# Fitting a nanobody to a strand edge and helix of a DUF4102 protein

This site on a DUF4102 domain-containing protein from Gammaproteobacteria poses a mixed chemical problem. An exposed strand offers backbone hydrogen bonds, while a tryptophan and nearby leucines offer nonpolar surface. Among them lie acidic and basic side chains, which are costly to strip of water unless a binder supplies partners.

The target sequence is: MSGTYTLKADPLKHRDEDTGYRIGWKYKYKFERGALDGEMTYGEARKKAAELQAKEPEKVFFPEIIRE

The starting nanobody is: EVQLVESGGGLVQPGGSLRLSCAASGFAFDVYAMSWVRQAPGKGLEWIGRITNSGTTDYNPSLKSLVTISRDNSKNTLYLQMNSLRAEDTATYYCARDMGTIEGTPDPLKTLDYWGQGTTVTVSS

Structure prediction before any mutation:
Amino acid sequence: MSGTYTLKADPLKHRDEDTGYRIGWKYKYKFERGALDGEMTYGEARKKAAELQAKEPEKVFFPEIIRE
Amino acid sequence: EVQLVESGGGLVQPGGSLRLSCAASGFAFDVYAMSWVRQAPGKGLEWIGRITNSGTTDYNPSLKSLVTISRDNSKNTLYLQMNSLRAEDTATYYCARDMGTIEGTPDPLKTLDYWGQGTTVTVSS
Repeated sequence: MSGTYTLKADPLKHRDEDTGYRIGWKYKYKFERGALDGEMTYGEARKKAAELQAKEPEKVFFPEIIRE
Repeated sequence: EVQLVESGGGLVQPGGSLRLSCAASGFAFDVYAMSWVRQAPGKGLEWIGRITNSGTTDYNPSLKSLVTISRDNSKNTLYLQMNSLRAEDTATYYCARDMGTIEGTPDPLKTLDYWGQGTTVTVSS
């Protein structure tokens, strides 16, 4: 179900200059997730998430669109 | 190895002022929000406030008139300015790294993943 939607939207959904993103996070080994404060472009979120991933391997960091 | 080290505590007279510092290392300080929390002797934890990585502050309404939180990202340092101190402000003061939001909880203490060891402030005449 959700996979078809994601595939259809992928090339138009994630441009580096798109605004309204934040850095989401979740733990790899327990059910806990959230998001860091701040709003940035997709490109900024993508690069910073990769930097955080290298320093904090017990979590997964990823760009996340901000929703109310 | 996230490390947070508070300093600047001590004895102060009622009505006095004090500035606490929190030196951070081992993580990307400029990406994380930070919080201050205190614990008076024999009491529970009381959240004081937080400051986002860009400098936006949010305070416990009961303490808002007494405190100011600031940060210097170039020095990896968080500050707490306290004014007009009273005996009831005697506590151990902790800085903590703030993960922003956690799904399912509005409690500001629940978002704090790493804590310093605290610095003690005693307000006494």

All structures and outcomes here are computed, so they are plausible predictions that no measurement has confirmed. Residues are numbered sequentially along each chain, without an antibody numbering scheme.

At the start, the binder's CDR3 pairs with the target strand, Thr101 and Glu103 making backbone hydrogen bonds to target Ala35 and Arg33. Binder Met99 and Ile102 lie against target Trp25, and CDR1 meets the helix around target Leu52. Binder Arg50, Arg97 and Asp113 form salt bridges with target Asp37, Glu56 and Lys59, respectively. Each mutant is built on the running best and compared with it.

## V31F+T52H+E103Q

With V31F+T52H+E103Q, predicted affinity falls sharply. Binder Val31 normally rests on target Lys48 and Leu52, Thr52 on target Asp37, and Glu103 forms a salt bridge with target Arg33. The mutant cannot be placed reliably, so crowding by the new rings and loss of the charge are only possible causes.

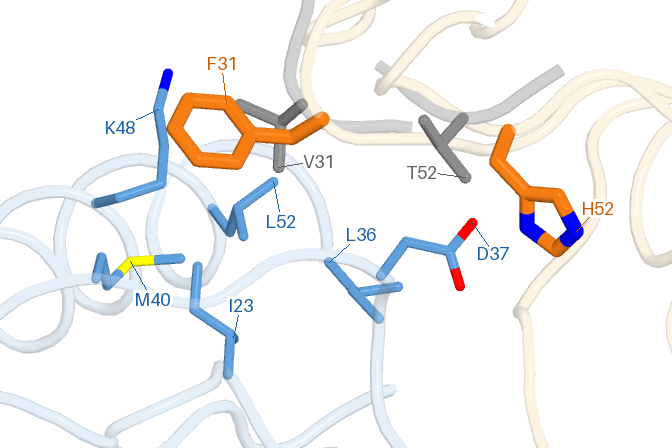
V31F and T52H near target Asp37, Lys48 and Leu52, with old side chains gray, new ones orange and target residues blue. Only one of the repeated predictions is pictured each time, with dashes for its possible hydrogen bonds; the discussion ignores those that don't recur across predictions.

## A28S+A33I+Y114F

Provided A28S+A33I+Y114F is present, the binder's hold is expected to loosen greatly. The original residues only graze target Leu52, Asp37 and Glu58, respectively, yet the mutant has no dependable binding geometry. Such faint contacts explain little, although isoleucine may be awkward beside the Asp37 carboxylate.

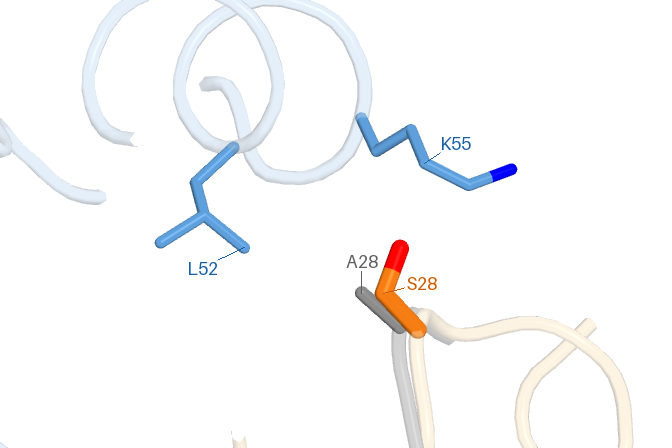
A28S near target Leu52 and Lys55, with the mutant laid onto the earlier design's pose.

## M99Y+I102K

The model says M99Y+I102K severely weakens the interface. Both mutations replace aliphatic CDR3 side chains on target Trp25, and no clear arrangement of the complex emerges. A rigid ring may not fit where methionine does, and lysine may bring charge too close to nonpolar surface, even with target Glu32 nearby.

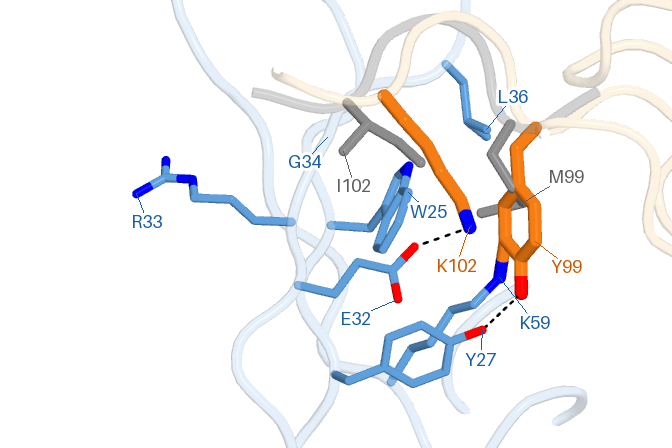
M99Y and I102K around target Trp25, Glu32 and Lys59.

## M99I+D113F

For M99I+D113F, computed affinity is much worse, and the starting design remains the running best. Phenylalanine cannot reproduce the salt bridge from binder Asp113 to target Lys59, while isoleucine branches beside a backbone that hydrogen-bonds to target Trp25. Either could matter, but the mutant's placement is too uncertain to tell.

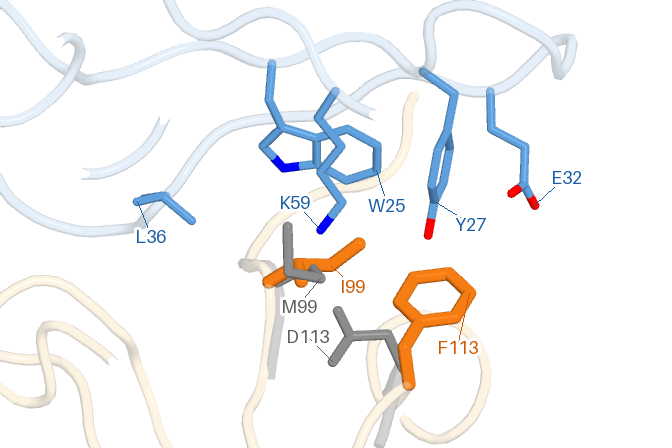
M99I and D113F near target Trp25, Tyr27 and Lys59.

## A33S+T101Y

With A33S+T101Y in place, the hold is predicted to tighten. In CDR1, Ser33 makes a hydrogen bond to target Asp37, which alanine only brushes. Binder Tyr101 keeps threonine's backbone bond to target Ala35. A small hydroxyl donor suits a carboxylate, making serine a plausible contributor, though its effect is not isolated. Both mutations are carried forward.

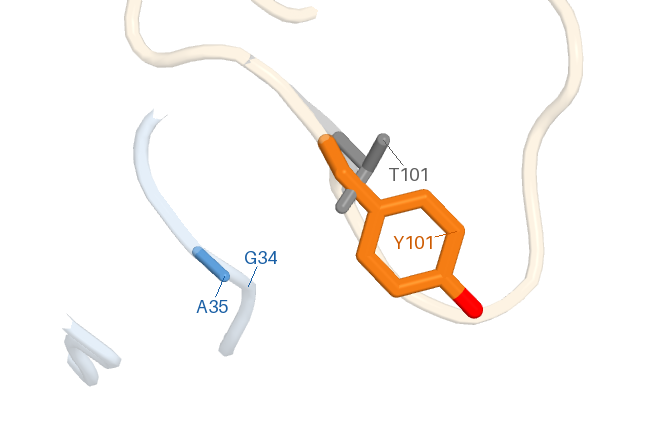
T101Y beside target Gly34 and Ala35.

## M99L+I102V

In the model, M99L+I102V strengthens the interface. Binder Leu99 retains the backbone hydrogen bond and packing with target Trp25, but gives up methionine's contacts with target Leu36 and Lys59. Val102 touches target Trp25 and Glu32, as isoleucine does. The contacts do not explain the gain; perhaps these less flexible side chains cost less to order. Both join the running best.

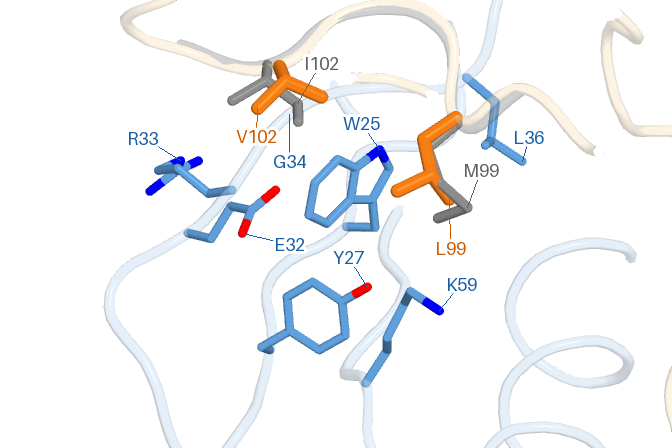
M99L and I102V around target Trp25, Glu32 and Leu36.

## S33G+Y114L

Predicted affinity drops with S33G+Y114L, so neither is kept. Binder Gly33 loses the hydrogen bond to target Asp37, and Leu114 loses tyrosine's glancing contact with target Glu58. The result fits a useful role for the serine hydroxyl, although removing a ring at the base of CDR3 could also contribute.

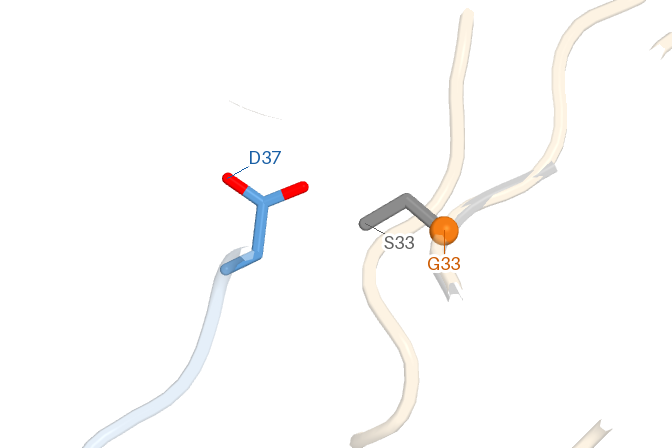
S33G beside target Asp37.

## R50S+Y101L

Given R50S+Y101L, the modelled hold loosens greatly. In CDR2, Ser50 loses arginine's salt bridge to target Asp37. Binder Leu101 keeps the backbone bond to target Ala35 but lacks the packing on target Gly34 that Tyr101 shows in the running best. Elsewhere, binder Tyr32 gains packing on target Glu56, and binder Asp98 no longer sits close to the like-charged Asp37. Neither apparently makes up for the losses, of which the salt bridge seems the more serious.

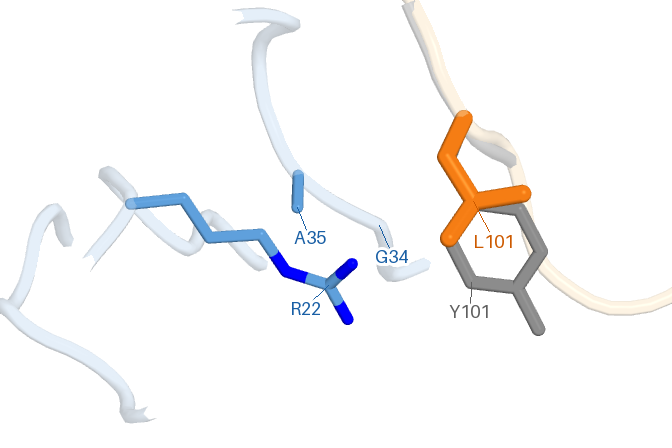
Y101L near target Arg22, Gly34 and Ala35.

## Y101N+E103Q

The model finds that Y101N+E103Q leaves the interface about as strong as before, and the running best stands. Binder Asn101 trades packing on target Gly34 for hydrogen bonds to target Asp37 and the Ala35 backbone. Gln103 lies against target Arg33 as glutamate does, and both positions keep their backbone pairing. That pairing may matter more here than the exact side chains.

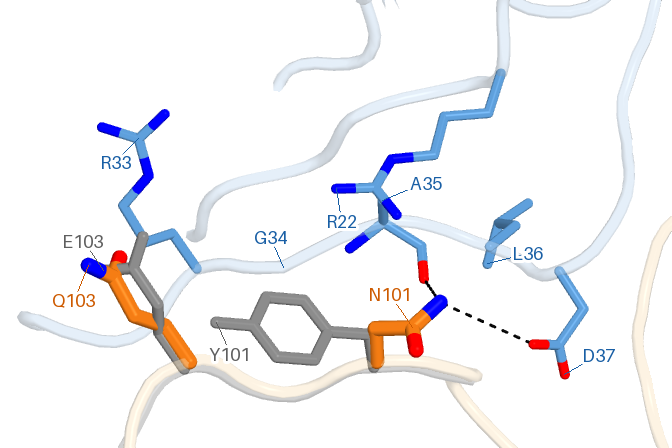
Y101N and E103Q along target Arg33, Ala35 and Asp37.

## D30E+Y32N

For D30E+Y32N, expected affinity falls steeply. Binder Asp30 has no lasting target contact, whereas Tyr32 covers target Leu36 and Leu52 and hydrogen-bonds to Glu56. Asparagine is probably too short and polar to do both jobs. That makes Y32N the likelier cause, though there is no trustworthy mutant complex to inspect.

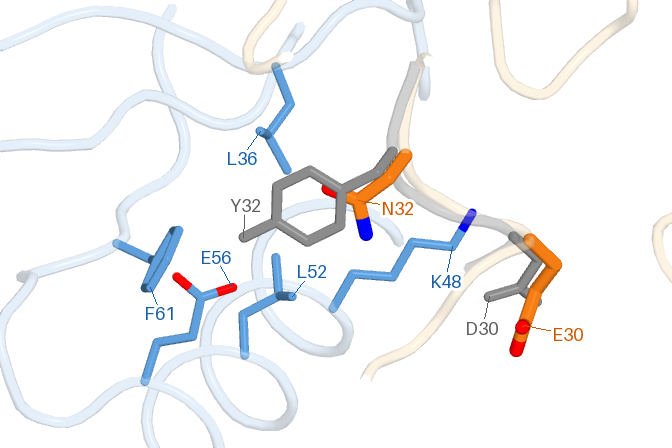
Y32N and D30E near target Leu36, Leu52 and Glu56.

## R97N+Y101T+E103W

Once R97N+Y101T+E103W is introduced, the hold is predicted to loosen. Binder Asn97 loses the salt bridge to target Glu56, along with arginine's potentially repulsive approach to target Lys59. The backbone pairing survives, with Thr101 losing contact with target Gly34 and Trp103 gaining it. Binder Tyr32 adds packing on target Glu56, and Asp113 a hydrogen bond to target Tyr27. The lost salt bridge may outweigh these additions.

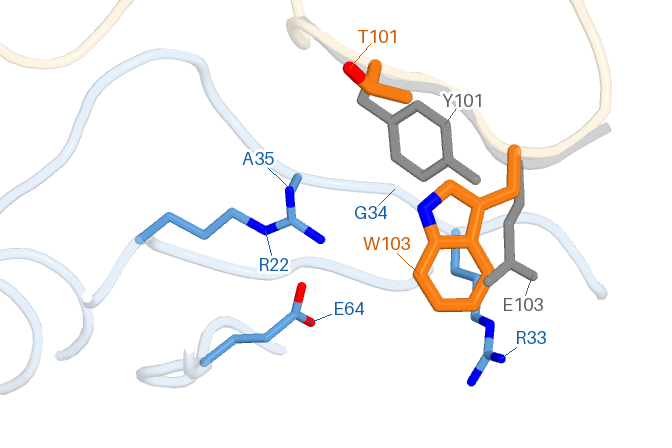
Y101T and E103W along target Arg33, Gly34 and Ala35.

## A28I+D98N+P106S

According to the model, A28I+D98N+P106S strengthens the interface. Binder Ile28 packs against Glu51, Leu52 and Lys55 of the target helix, which alanine scarcely reaches; even charged residues offer nonpolar stems. Nearby, binder Val31 and Tyr32 gain packing on target Leu52 and Glu56. In CDR3, Asn98 removes a negative charge beside target Asp37, while position 106 makes no persistent contact before or after. Better packing and less repulsion could both contribute, and all three mutations are carried forward.

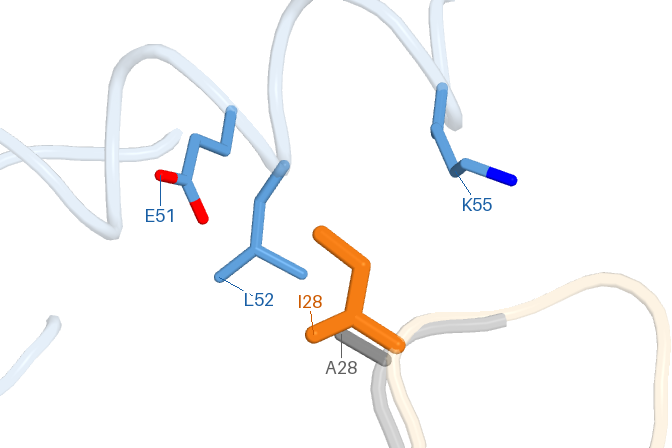
A28I beside target Glu51, Leu52 and Lys55.

## L99M+G100H

Computed affinity is far lower with L99M+G100H. Binder His100 packs against target Leu36 and Asp37 and hydrogen-bonds to the latter, Met99 regains target Lys59, and Tyr101 adds packing on target Ala35. However, binder Ser33 and Arg50 both lose their bonds to Asp37. Since methionine is accommodated in the starting design, the likelier problem is histidine displacing these partners.

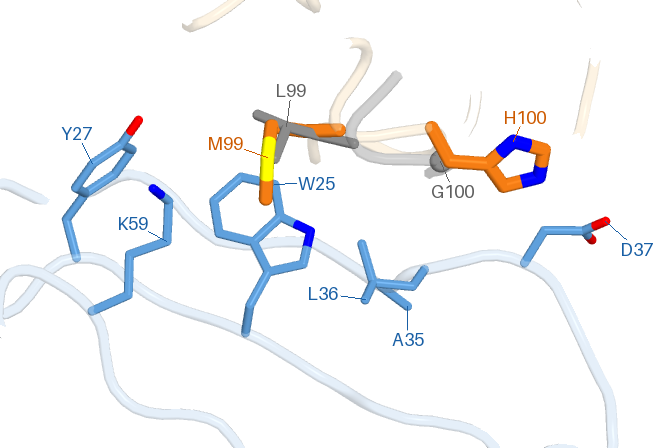
L99M and G100H near target Trp25, Leu36, Asp37 and Lys59.

## R97K+G100R

With R97K+G100R present, the hold is expected to slacken severely, and no convincing complex forms in the model. Lysine keeps the charge of binder Arg97 but may not reach target Glu56 as well. Binder Gly100 skims target Ala35 and Asp37, where there may be no room for arginine despite its complementary charge.

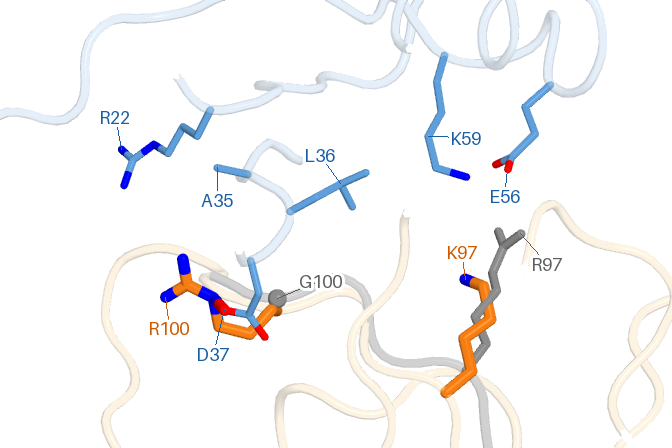
G100R and R97K near target Ala35, Asp37 and Glu56.

## S33R+R50K+V102W

The model has S33R+R50K+V102W greatly weakening the interface. Binder Arg33 replaces serine's hydrogen bond with a salt bridge to target Asp37, but Lys50 loses contact. Trp102 still touches target Trp25 and Glu32. Binder Val31 and Leu99 pick up target Leu36 and Lys59, while Tyr32 loses its packing on target Glu56. Supplying the positive charge from another position may be a poor substitute, or tryptophan's bulk may disturb the fit.

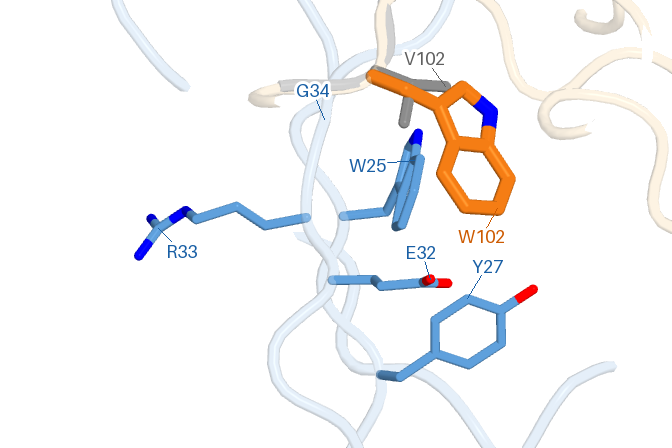
V102W near target Trp25, Tyr27 and Glu32.

## R50W+D113N

For R50W+D113N, predicted affinity is much reduced. Binder Trp50 no longer engages target Asp37, and Asn113 only brushes target Tyr27 and Lys59. Losing the salt bridges at both positions probably outweighs the new packing of binder Val31 on target Leu36.

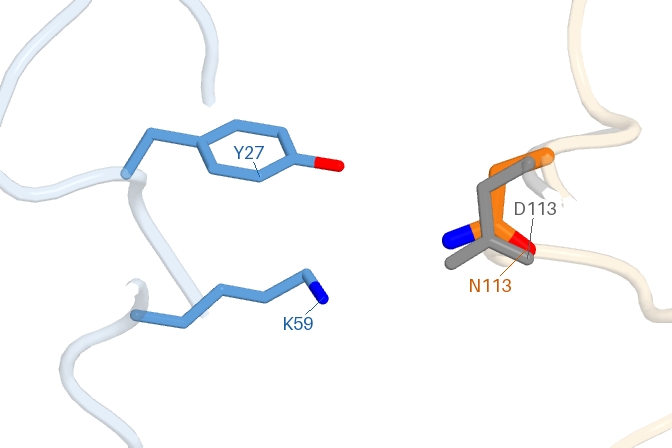
D113N near target Tyr27 and Lys59.

## What this target wants from a binder

The best design overall carries A28I+A33S+D98N+M99L+T101Y+I102V+P106S. It is predicted to bind far better than the start, with a confidently modelled interface.

Its sequence is: EVQLVESGGGLVQPGGSLRLSCAASGFIFDVYSMSWVRQAPGKGLEWIGRITNSGTTDYNPSLKSLVTISRDNSKNTLYLQMNSLRAEDTATYYCARNLGYVEGTSDPLKTLDYWGQGTTVTVSS

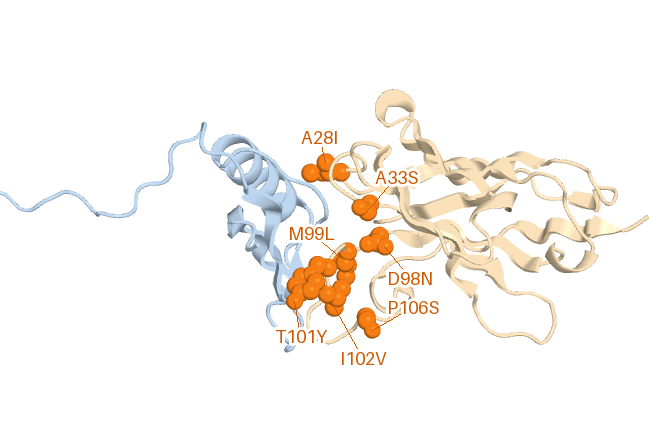
The final complex, with the target pale blue, the binder pale orange and side chains that differ from the start as orange spheres.

Because the mutations come in groups, individual preferences remain inferences. The predictions most consistently favor careful treatment of target Asp37: a salt bridge from binder Arg50, a small donor at 33, a neutral residue at 98 and glycine at 100. Every mutant that replaces Arg50 or enlarges Gly100 fares far worse. They also favor keeping binder Arg97 and Asp113 opposite target Glu56 and Lys59.

Against the target helix, the preferred binder residues are Ile28, Val31 and Tyr32, the last supplying both a ring and a hydrogen bond. On target Trp25, they are modest aliphatic residues, Leu99 and Val102. Binder positions 101 and 103 pair with the strand through their backbones and appear more tolerant of substitution. The predictions argue against bulky or charged replacements over Trp25, and against gaining new contacts at the price of these salt bridges.